# Tuning a minibinder against an MBL-fold metallo-hydrolase

The target was a protein from Deinococci in the MBL-fold metallo-hydrolase superfamily, possibly a single domain of it. The site combined a helical surface with neighboring loops.

Target sequence: MLSIQALTVGPLQENCYLLTDTQTQKAVLVDPGDEAERIIAAVNGFSLTAVWLTHAHFDHVGALSAVHRHFPVPVYLHPDDRELFAHAAQSAAFFGLVLEQPDLEPTPLTHGQTLTLGEHEATCLFTPGHAPGHMAFYLPEHGFVLAGDALFQGSVGRTDLPGGDHAQLLASIRRELLTLPDETRVLPGHGPETTVGTERRANPFLR

Starting minibinder, 71 residues: MTLKEIQDNIVKKAEESGLTEIISSEELKKKFVDFLKEEGLDLEEDYDHFEVMDIAIKFLVKNNLQELIYN

Modelled complex:
């Protein structure tokens, strides 16, 4: 059985997700953004097998160095976010925030790749625009998508940071997210969950 | 963090990149204050992290300085 726990962390209130298979006791973390001790405590009792990154803005990787030191598992990231990843601590410092720069080499993601947690499968959906290497993780058997910062309840990701592209983001959302079934839950990197159907119908940025 | 702290960080990054040889630190500070006045904002008021980041990014984009965030 697959379980999902959201951990809202840090001053930017980023949603870290812990995916767990209760039968095999295997787990995956998505976007460990801050509060590493809290994240590590939540993983205890499970066997962490990977970290999946939707993108490498600093508020999505801020706990990664400490988490990876404790659990030295593969960290997946699309290579178009390599520069963001490499400069995460510098970017945080510009805004007066502190994070430890991860000293690791991410394993590359590609569009359409399958990632696994036990017998559960996620399809990687390349969704650039908020960040150049942004990925969403779709679990069709479980009816949800981890959408990172592409799609929010009533909004879309900002695109005015370096590497952002608004037209690209809207195209990504329409191609990869709005084509999913209406009841698909959208689990975002910030704020409350929504559904594909709700956002297709009512999101003002997508009309 | 405060808008004053962001102003200081913008100046620091501009000095490190050599931009202050073209736009002085004083001119850059004045541009930021003028931007805040135009937006109805106050350098000395408290804002949350999202607000400070949003304000800083808008200023940098308006002035074509957004690369200072990463460089």
């Amino acid at each position: 059985m697959l379980s999902i726990q959201a951990l809202t962390v840090g001053p930017l209130q980023e949603n870290c997700y812990l995916l767990t298979d209760t039968q095999t006791q295997k787990a995956v973390l998505v976007d460990p953004g801050d509060e590493a001790e809290r994240i590590i405590a939540a993983v205890n009792g499970f066997s962490l097998t990977a970290v999946w990154l939707t993108h490498a803005h600093f508020d999505h990787v801020g706990a990664l160095s400490a988490v990876h030191r404790h659990f030295p598992v593969p960290v997946y990231l699309h290579p178009d976010d390599r520069e963001l990843f490499a400069h995460a601590a510098q970017s945080a410092a510009f805004f007066g925030l502190v994070l430890e720069q991860p000293d690791l080499e991410p394993t590359p993601l590609t569009h359409g790749q399958t990632l696994t947690l036990g017998e559960h499968e996620a399809t990687c959906l390349f969704t650039p625009g908020h960040a150049p290497g942004h990925m969403a993780f779709y679990l069709p058997e479980h009816g949800f998508v981890l959408a990172g910062d592409a799609l929010f309840q009533g909004s879309v990701g900002r695109t005015d940071l370096p590497g952002g592209d608004h037209a690209q983001l809207l195209a990504s959302i329409r191609r990869e997210l709005l084509t999913l079934p209406d009841e698909t839950r959208v689990l975002p990197g910030h704020g409350p969950e929504t559904t594909v159907g709700t956002e297709r119908r009512a999101n003002p940025f997508l009309r | 963090m405060t808008l004053k702290e962001i102003q200081d960080n913008i100046v620091k990054k501009a000095e490190e990149s050599g931009l202050t040889e073209i736009i002085s630190s004083e001119e850059l500070k004045k541009k930021f204050v003028d931007f805040l006045k135009e937006e109805g904002l106050d350098l000395e008021e408290d804002y949350d992290h999202f607000e400070v980041m949003d304000i800083a990014i808008k200023f940098l984009v308006k002035n074509n300085l957004q690369e200072l965030i990463y460089n």

At the site, the target presented F94 and F95 on a helix, with P11, L12, R158, D160, L161 and P162 on loops. All structures and binding outcomes here were computational predictions, and nothing was measured. Each variant was made from the best design so far and compared with it, and mutations always refer to the binder.

## Helix 3 and the target's phenylalanine pair

A56I enlarged a helix 3 alanine that only grazed target F95. The variant ranked worse and was dropped. I56 rested against target F94 and F95, but binder M1 and I6 lost F95, and binder N9 lost its hydrogen bond to the F94 backbone. The added bulk probably displaced the binder's N-terminal region.

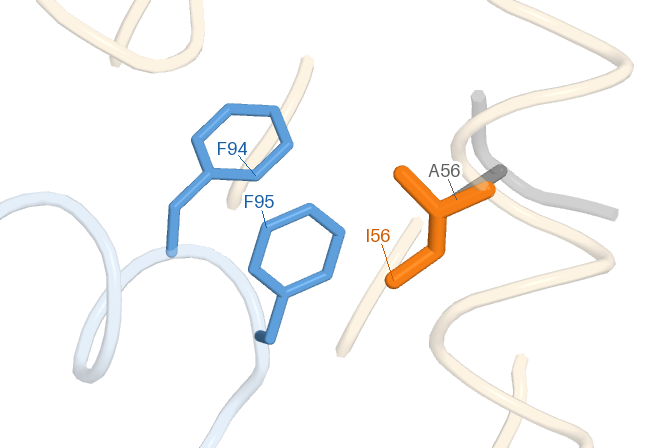
A56I beside target F94 and F95, with the old side chain gray, the new one orange and target residues blue. Only one of the repeated predictions is pictured each time, with dashes for its possible hydrogen bonds; the text goes by what most predictions agree on, which may be fewer bonds.

L60P replaced a helix 3 leucine that lay against target F94. Predicted affinity was far lower, and no reliable binding pose emerged. Proline lacks the backbone NH that a helix needs, so distortion may have compounded the loss of leucine's packing.

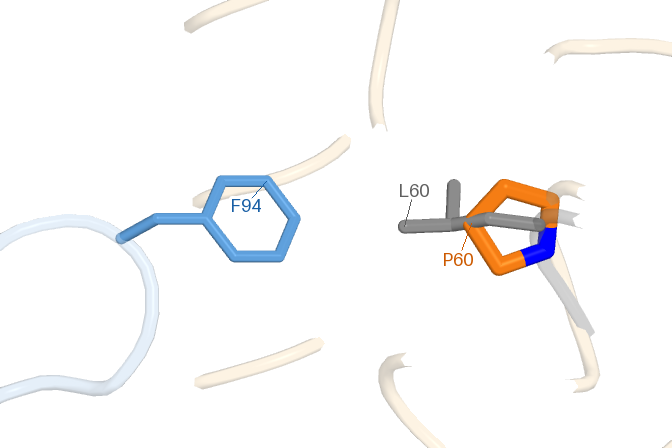
L60P laid onto the earlier design's pose, near target F94.

L60F put a ring at the same F94 contact, while L68M changed a helix 4 leucine that only brushed that target residue. The pair ranked far worse. The complex could not be modelled with confidence, leaving no contacts to explain the result.

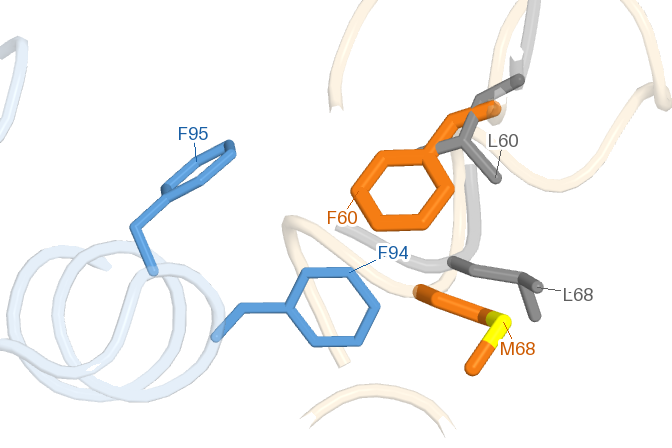
L60F and L68M with target F94 and F95.

L60K offered target F94 a charged side chain in place of leucine. It was predicted to diminish binding sharply, again with no dependable pose. Leucine stayed, its nonpolar character and particular shape both apparently suiting this spot.

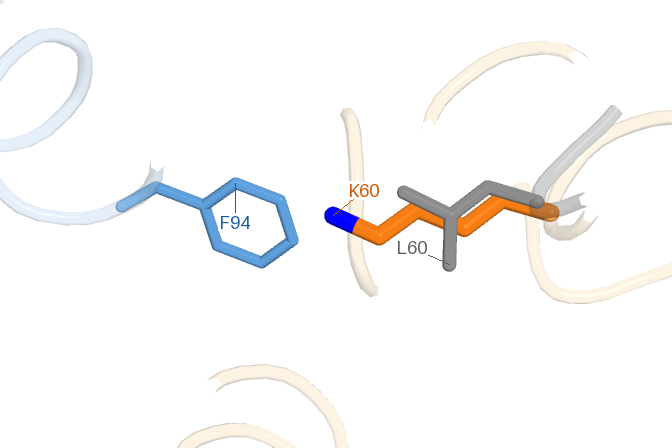
L60K superimposed on the earlier design's pose, beside target F94.

## Helix 1 and the edges of the interface

K13F exchanged a helix 1 lysine that leaned on target F94 for phenylalanine. Predicted binding was greatly improved, and the mutation was carried forward. F13 covered target A93 as well as F94. Binder N9 gained a hydrogen bond to the A93 backbone, and the backbone of binder N71 gained one to target Q90. A ring likely buried this nonpolar patch better than a flexible, charged lysine.

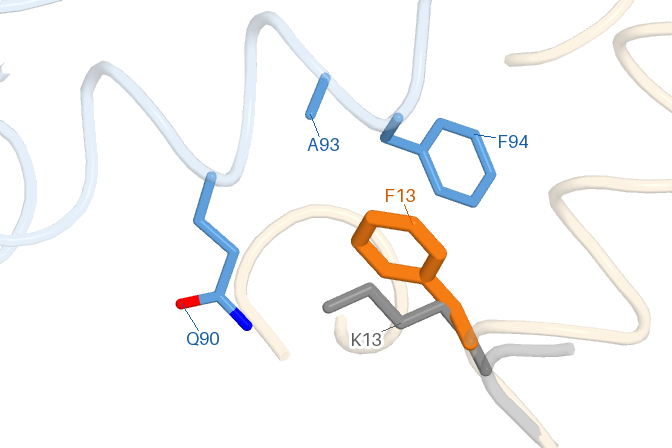
K13F with target Q90, A93 and F94.

N71Q lengthened the C-terminal residue, whose backbone bonded to target Q90. Predicted binding was essentially unchanged, so N71 stayed. The bond persisted, as expected for an interaction that did not use the side chain.

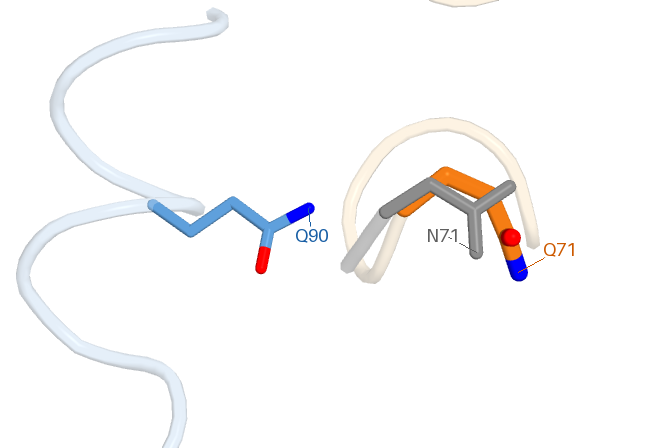
N71Q next to target Q90.

I10V shortened a helix 1 contact with target F94. It came with H49E in helix 3, where histidine touched target P11 and L97 and hydrogen-bonded to the F95 backbone. This variant ranked far worse and was discarded. V10 still reached F94, but E49 lost the hydrogen bond and barely met P11 and L97. Binder N9 also lost its bond to target A93, and binder E67 its contact with target P162. A carboxylate beside nonpolar residues was a plausible cause, though the valine could have contributed.

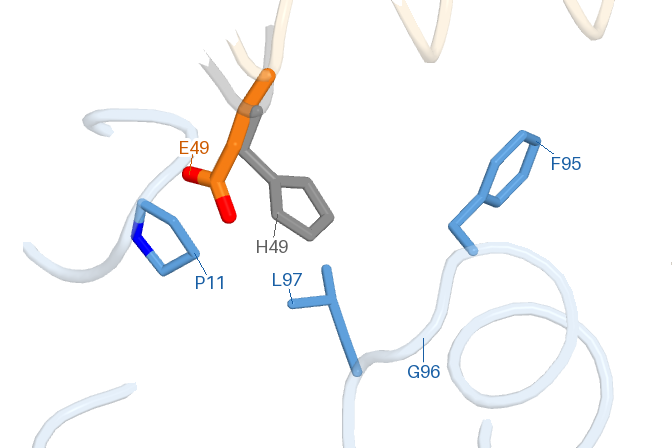
H49E with target P11, F95, G96 and L97.

E67F replaced the helix 4 glutamate that sat against target P162. Predicted affinity fell steeply, and E67 was retained. F67 found no lasting partner, while target L97 lost its contact with binder H49 and gained one with binder M1. The ring may simply have been left exposed, although these changes hardly explained so large a drop.

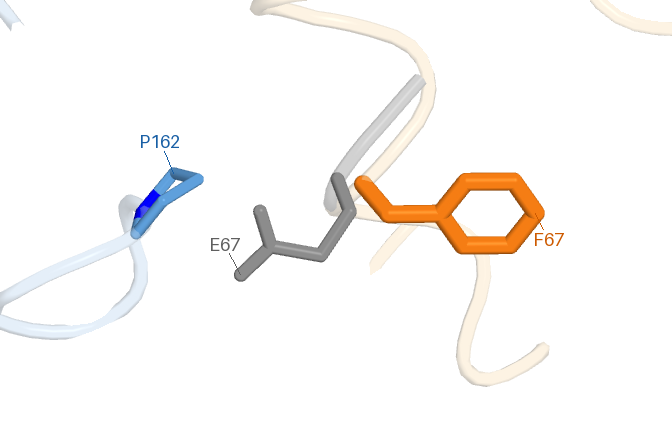
E67F near target P162.

I6M put an unbranched side chain in helix 1, where isoleucine touched target F95. It was predicted to boost binding and joined the best design so far. M6 lay against target F94 instead, perhaps because flexible methionine could settle more comfortably around that ring.

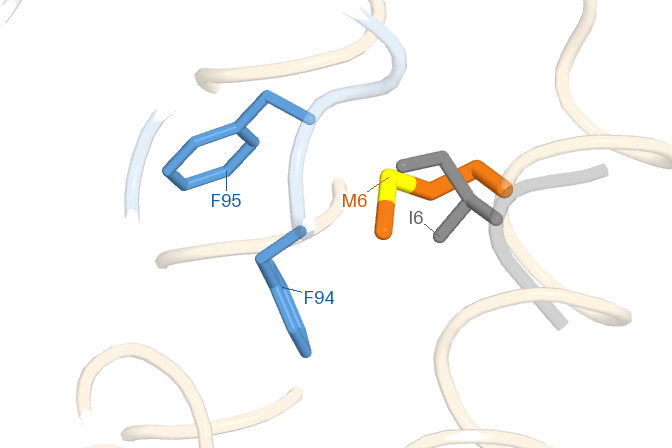
I6M with target F94 and F95.

## Around helix 4

N64G removed the side chain of a loop residue with no persistent target contact. The variant ranked about the same and was not kept. Glycine made no steady contact either, consistent with a position outside the interface.

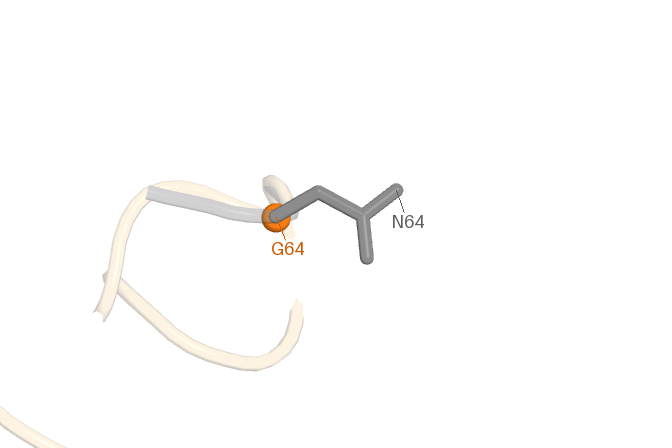
N64G, with no target residue close enough to draw.

I69V and Y70K altered neighbors in helix 4. I69 had touched target S91, F94 and F95, and Y70 had touched target L84, S91 and P162. Predicted binding was reduced, so both originals stayed. V69 kept the two phenylalanines and made a backbone hydrogen bond to S91, but K70 reached only P162, which binder E67 no longer touched. Losing tyrosine's broad face probably mattered, although neither mutation was tested alone.

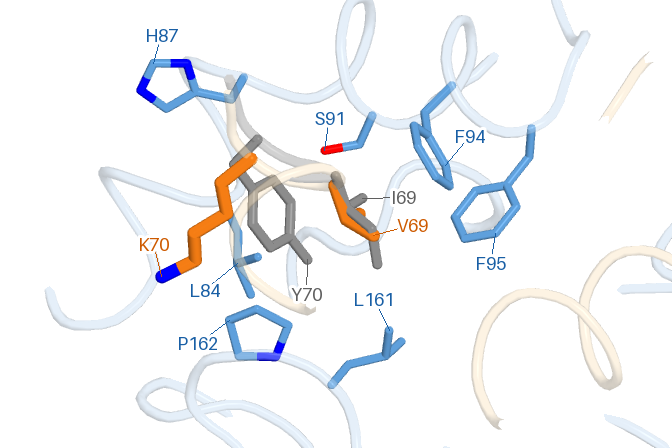
I69V and Y70K with target L84, H87, S91, F94, F95, L161 and P162.

F13L removed the ring over target A93 and F94, while L68W enlarged a residue at the fringe of F94. Together they ranked far worse and were set aside. L13 held only F94, W68 had no stable contact, and binder N9 lost its bond to A93. New contacts elsewhere, including a hydrogen bond from binder Y70 to target H57, did not compensate. The result fit a preference for a ring at position 13, but the tryptophan may also have been costly.

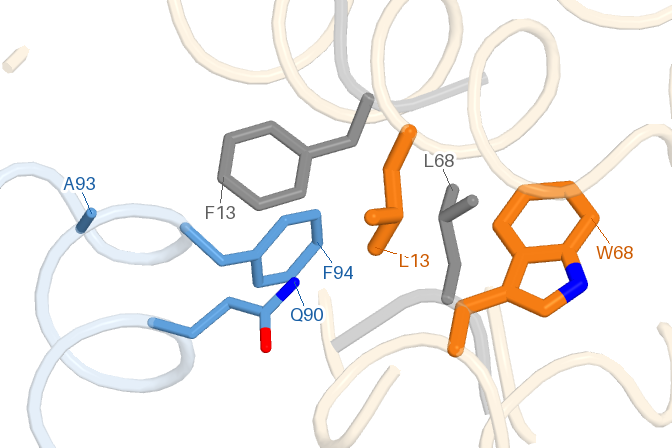
F13L and L68W with target Q90, A93 and F94.

## Helix 3 and the target's loops

H49F and F50I changed adjacent helix 3 residues. At this stage, H49 touched target L97 and bonded to the F95 backbone, while F50 rested on target L12. Predicted affinity was higher, and both mutations were kept. F49 gave up the hydrogen bond but nestled among target P11, L12, F95 and L97, and I50 still met L12. Wider nonpolar burial likely outweighed the lost bond, though the gain belonged to the pair.

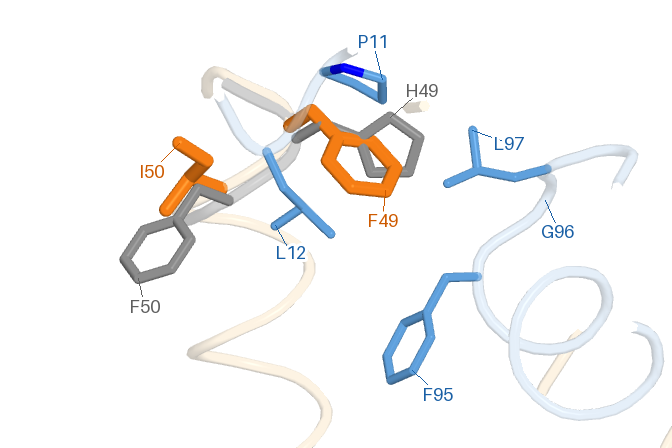
H49F and F50I with target P11, L12, F95, G96 and L97.

E44D in a loop and K58N in helix 3 changed two residues that had no steady hold on the target. Predicted binding hardly moved, and neither was adopted. D44 remained unengaged, and N58 only skimmed target R158 and D160, presumably too lightly to matter.

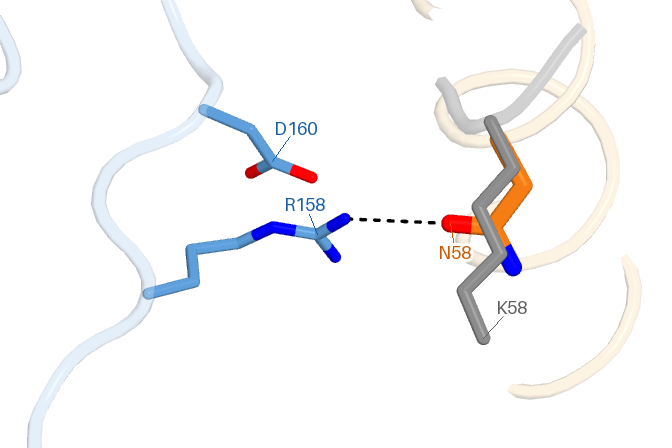
K58N near target R158 and D160.

## The residues surrounding target F94

L60A trimmed the leucine lying against target F94 to a methyl group. Predicted binding was greatly reduced, so L60 stayed. A60 no longer reached the target. Binder L68 picked up F94, while binder E67 lost target P162. With proline, lysine and alanine each faring badly alone, the position seemed to need leucine's nonpolar reach.

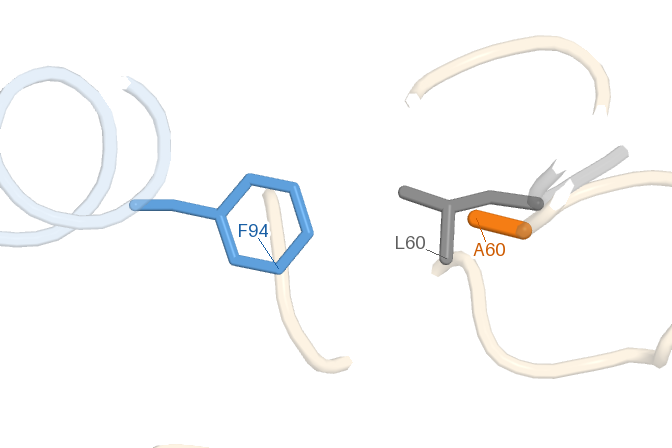
L60A beside target F94.

N9D turned the helix 1 amide that hydrogen-bonded to the target's F94 backbone into a carboxylate. It ranked worse and was left behind. D9 made only glancing contact with target A93 through G96. Aspartate lacks asparagine's side-chain NH2, so it probably had nothing to donate to a backbone carbonyl.

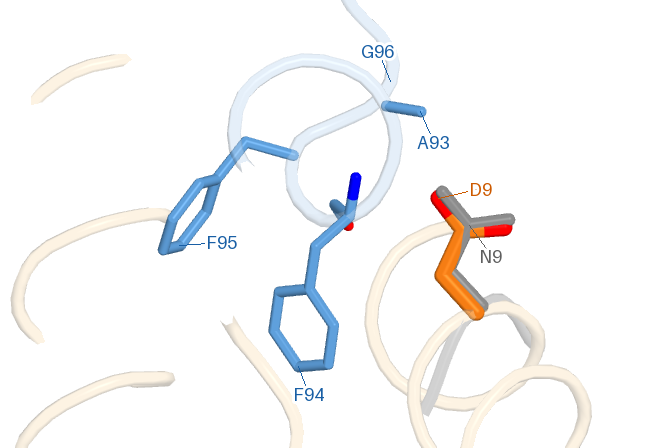
N9D with target A93, F94, F95 and G96.

I50L reshaped the helix 3 contact with target L12, and L68R added charge where leucine had brushed target F94. Predicted affinity was much lower, and the pair was rejected. L50 still met L12, but R68 had no consistent partner. Binder M1 lost target F95 and G96, and binder M6 shifted from F94 to F95. Arginine was the more drastic change and perhaps the cause, but its effect was not isolated.

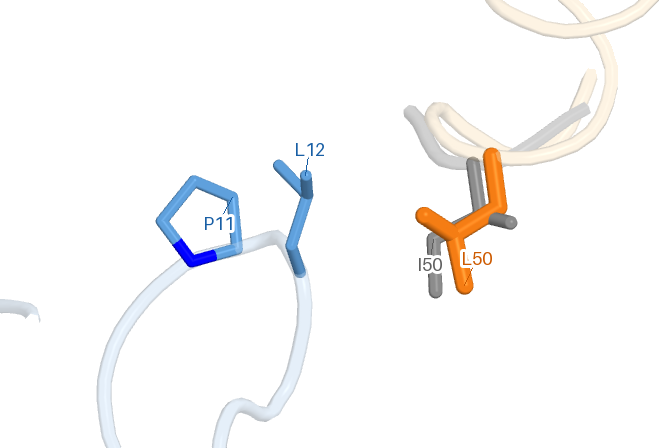
I50L with target P11 and L12.

## What this target wants from a binder

The best design overall carried I6M, K13F, H49F and F50I. It ranked far better than the start, and its interface was predicted with confidence.

Final sequence: MTLKEMQDNIVKFAEESGLTEIISSEELKKKFVDFLKEEGLDLEEDYDFIEVMDIAIKFLVKNNLQELIYN

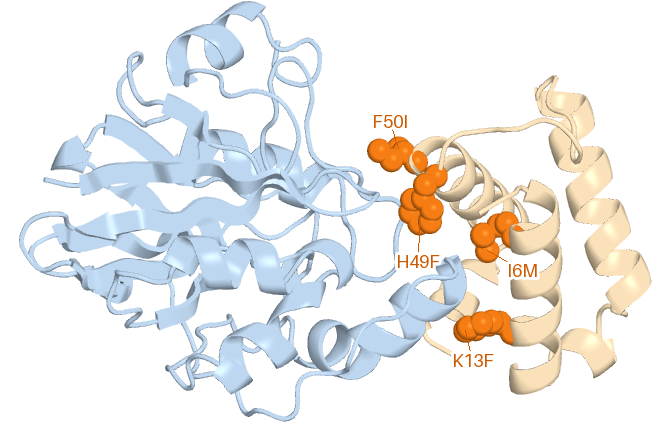
The final complex, with the target pale blue, the binder pale orange and side chains that differ from the start as orange spheres.

The predictions favored a nonpolar cradle around target F94 and F95, built from binder M1, M6, I10, F13, F49, M53, I57, L60 and I69. Single mutations gave the clearest support to phenylalanine at 13, leucine at 60, methionine at 6, a small residue at 56 and a hydrogen-bond donor at 9. Binder F49 and I50 were favored as a pair, facing the target's P11 and L12 loop.

Elsewhere, the favored design kept binder E67 against target P162, and binder Y70 against target L84 and P162. It also retained a salt bridge from binder D54 to target R158, which no variant tested.

The predictions disfavored extra bulk at binder position 56, proline, charge or truncation at 60, aspartate at 9 and phenylalanine at 67. Glutamate at 49, lysine at 70 and replacements of L68 also appeared only in lower-ranked variants, but always alongside a second mutation, so those warnings were less certain.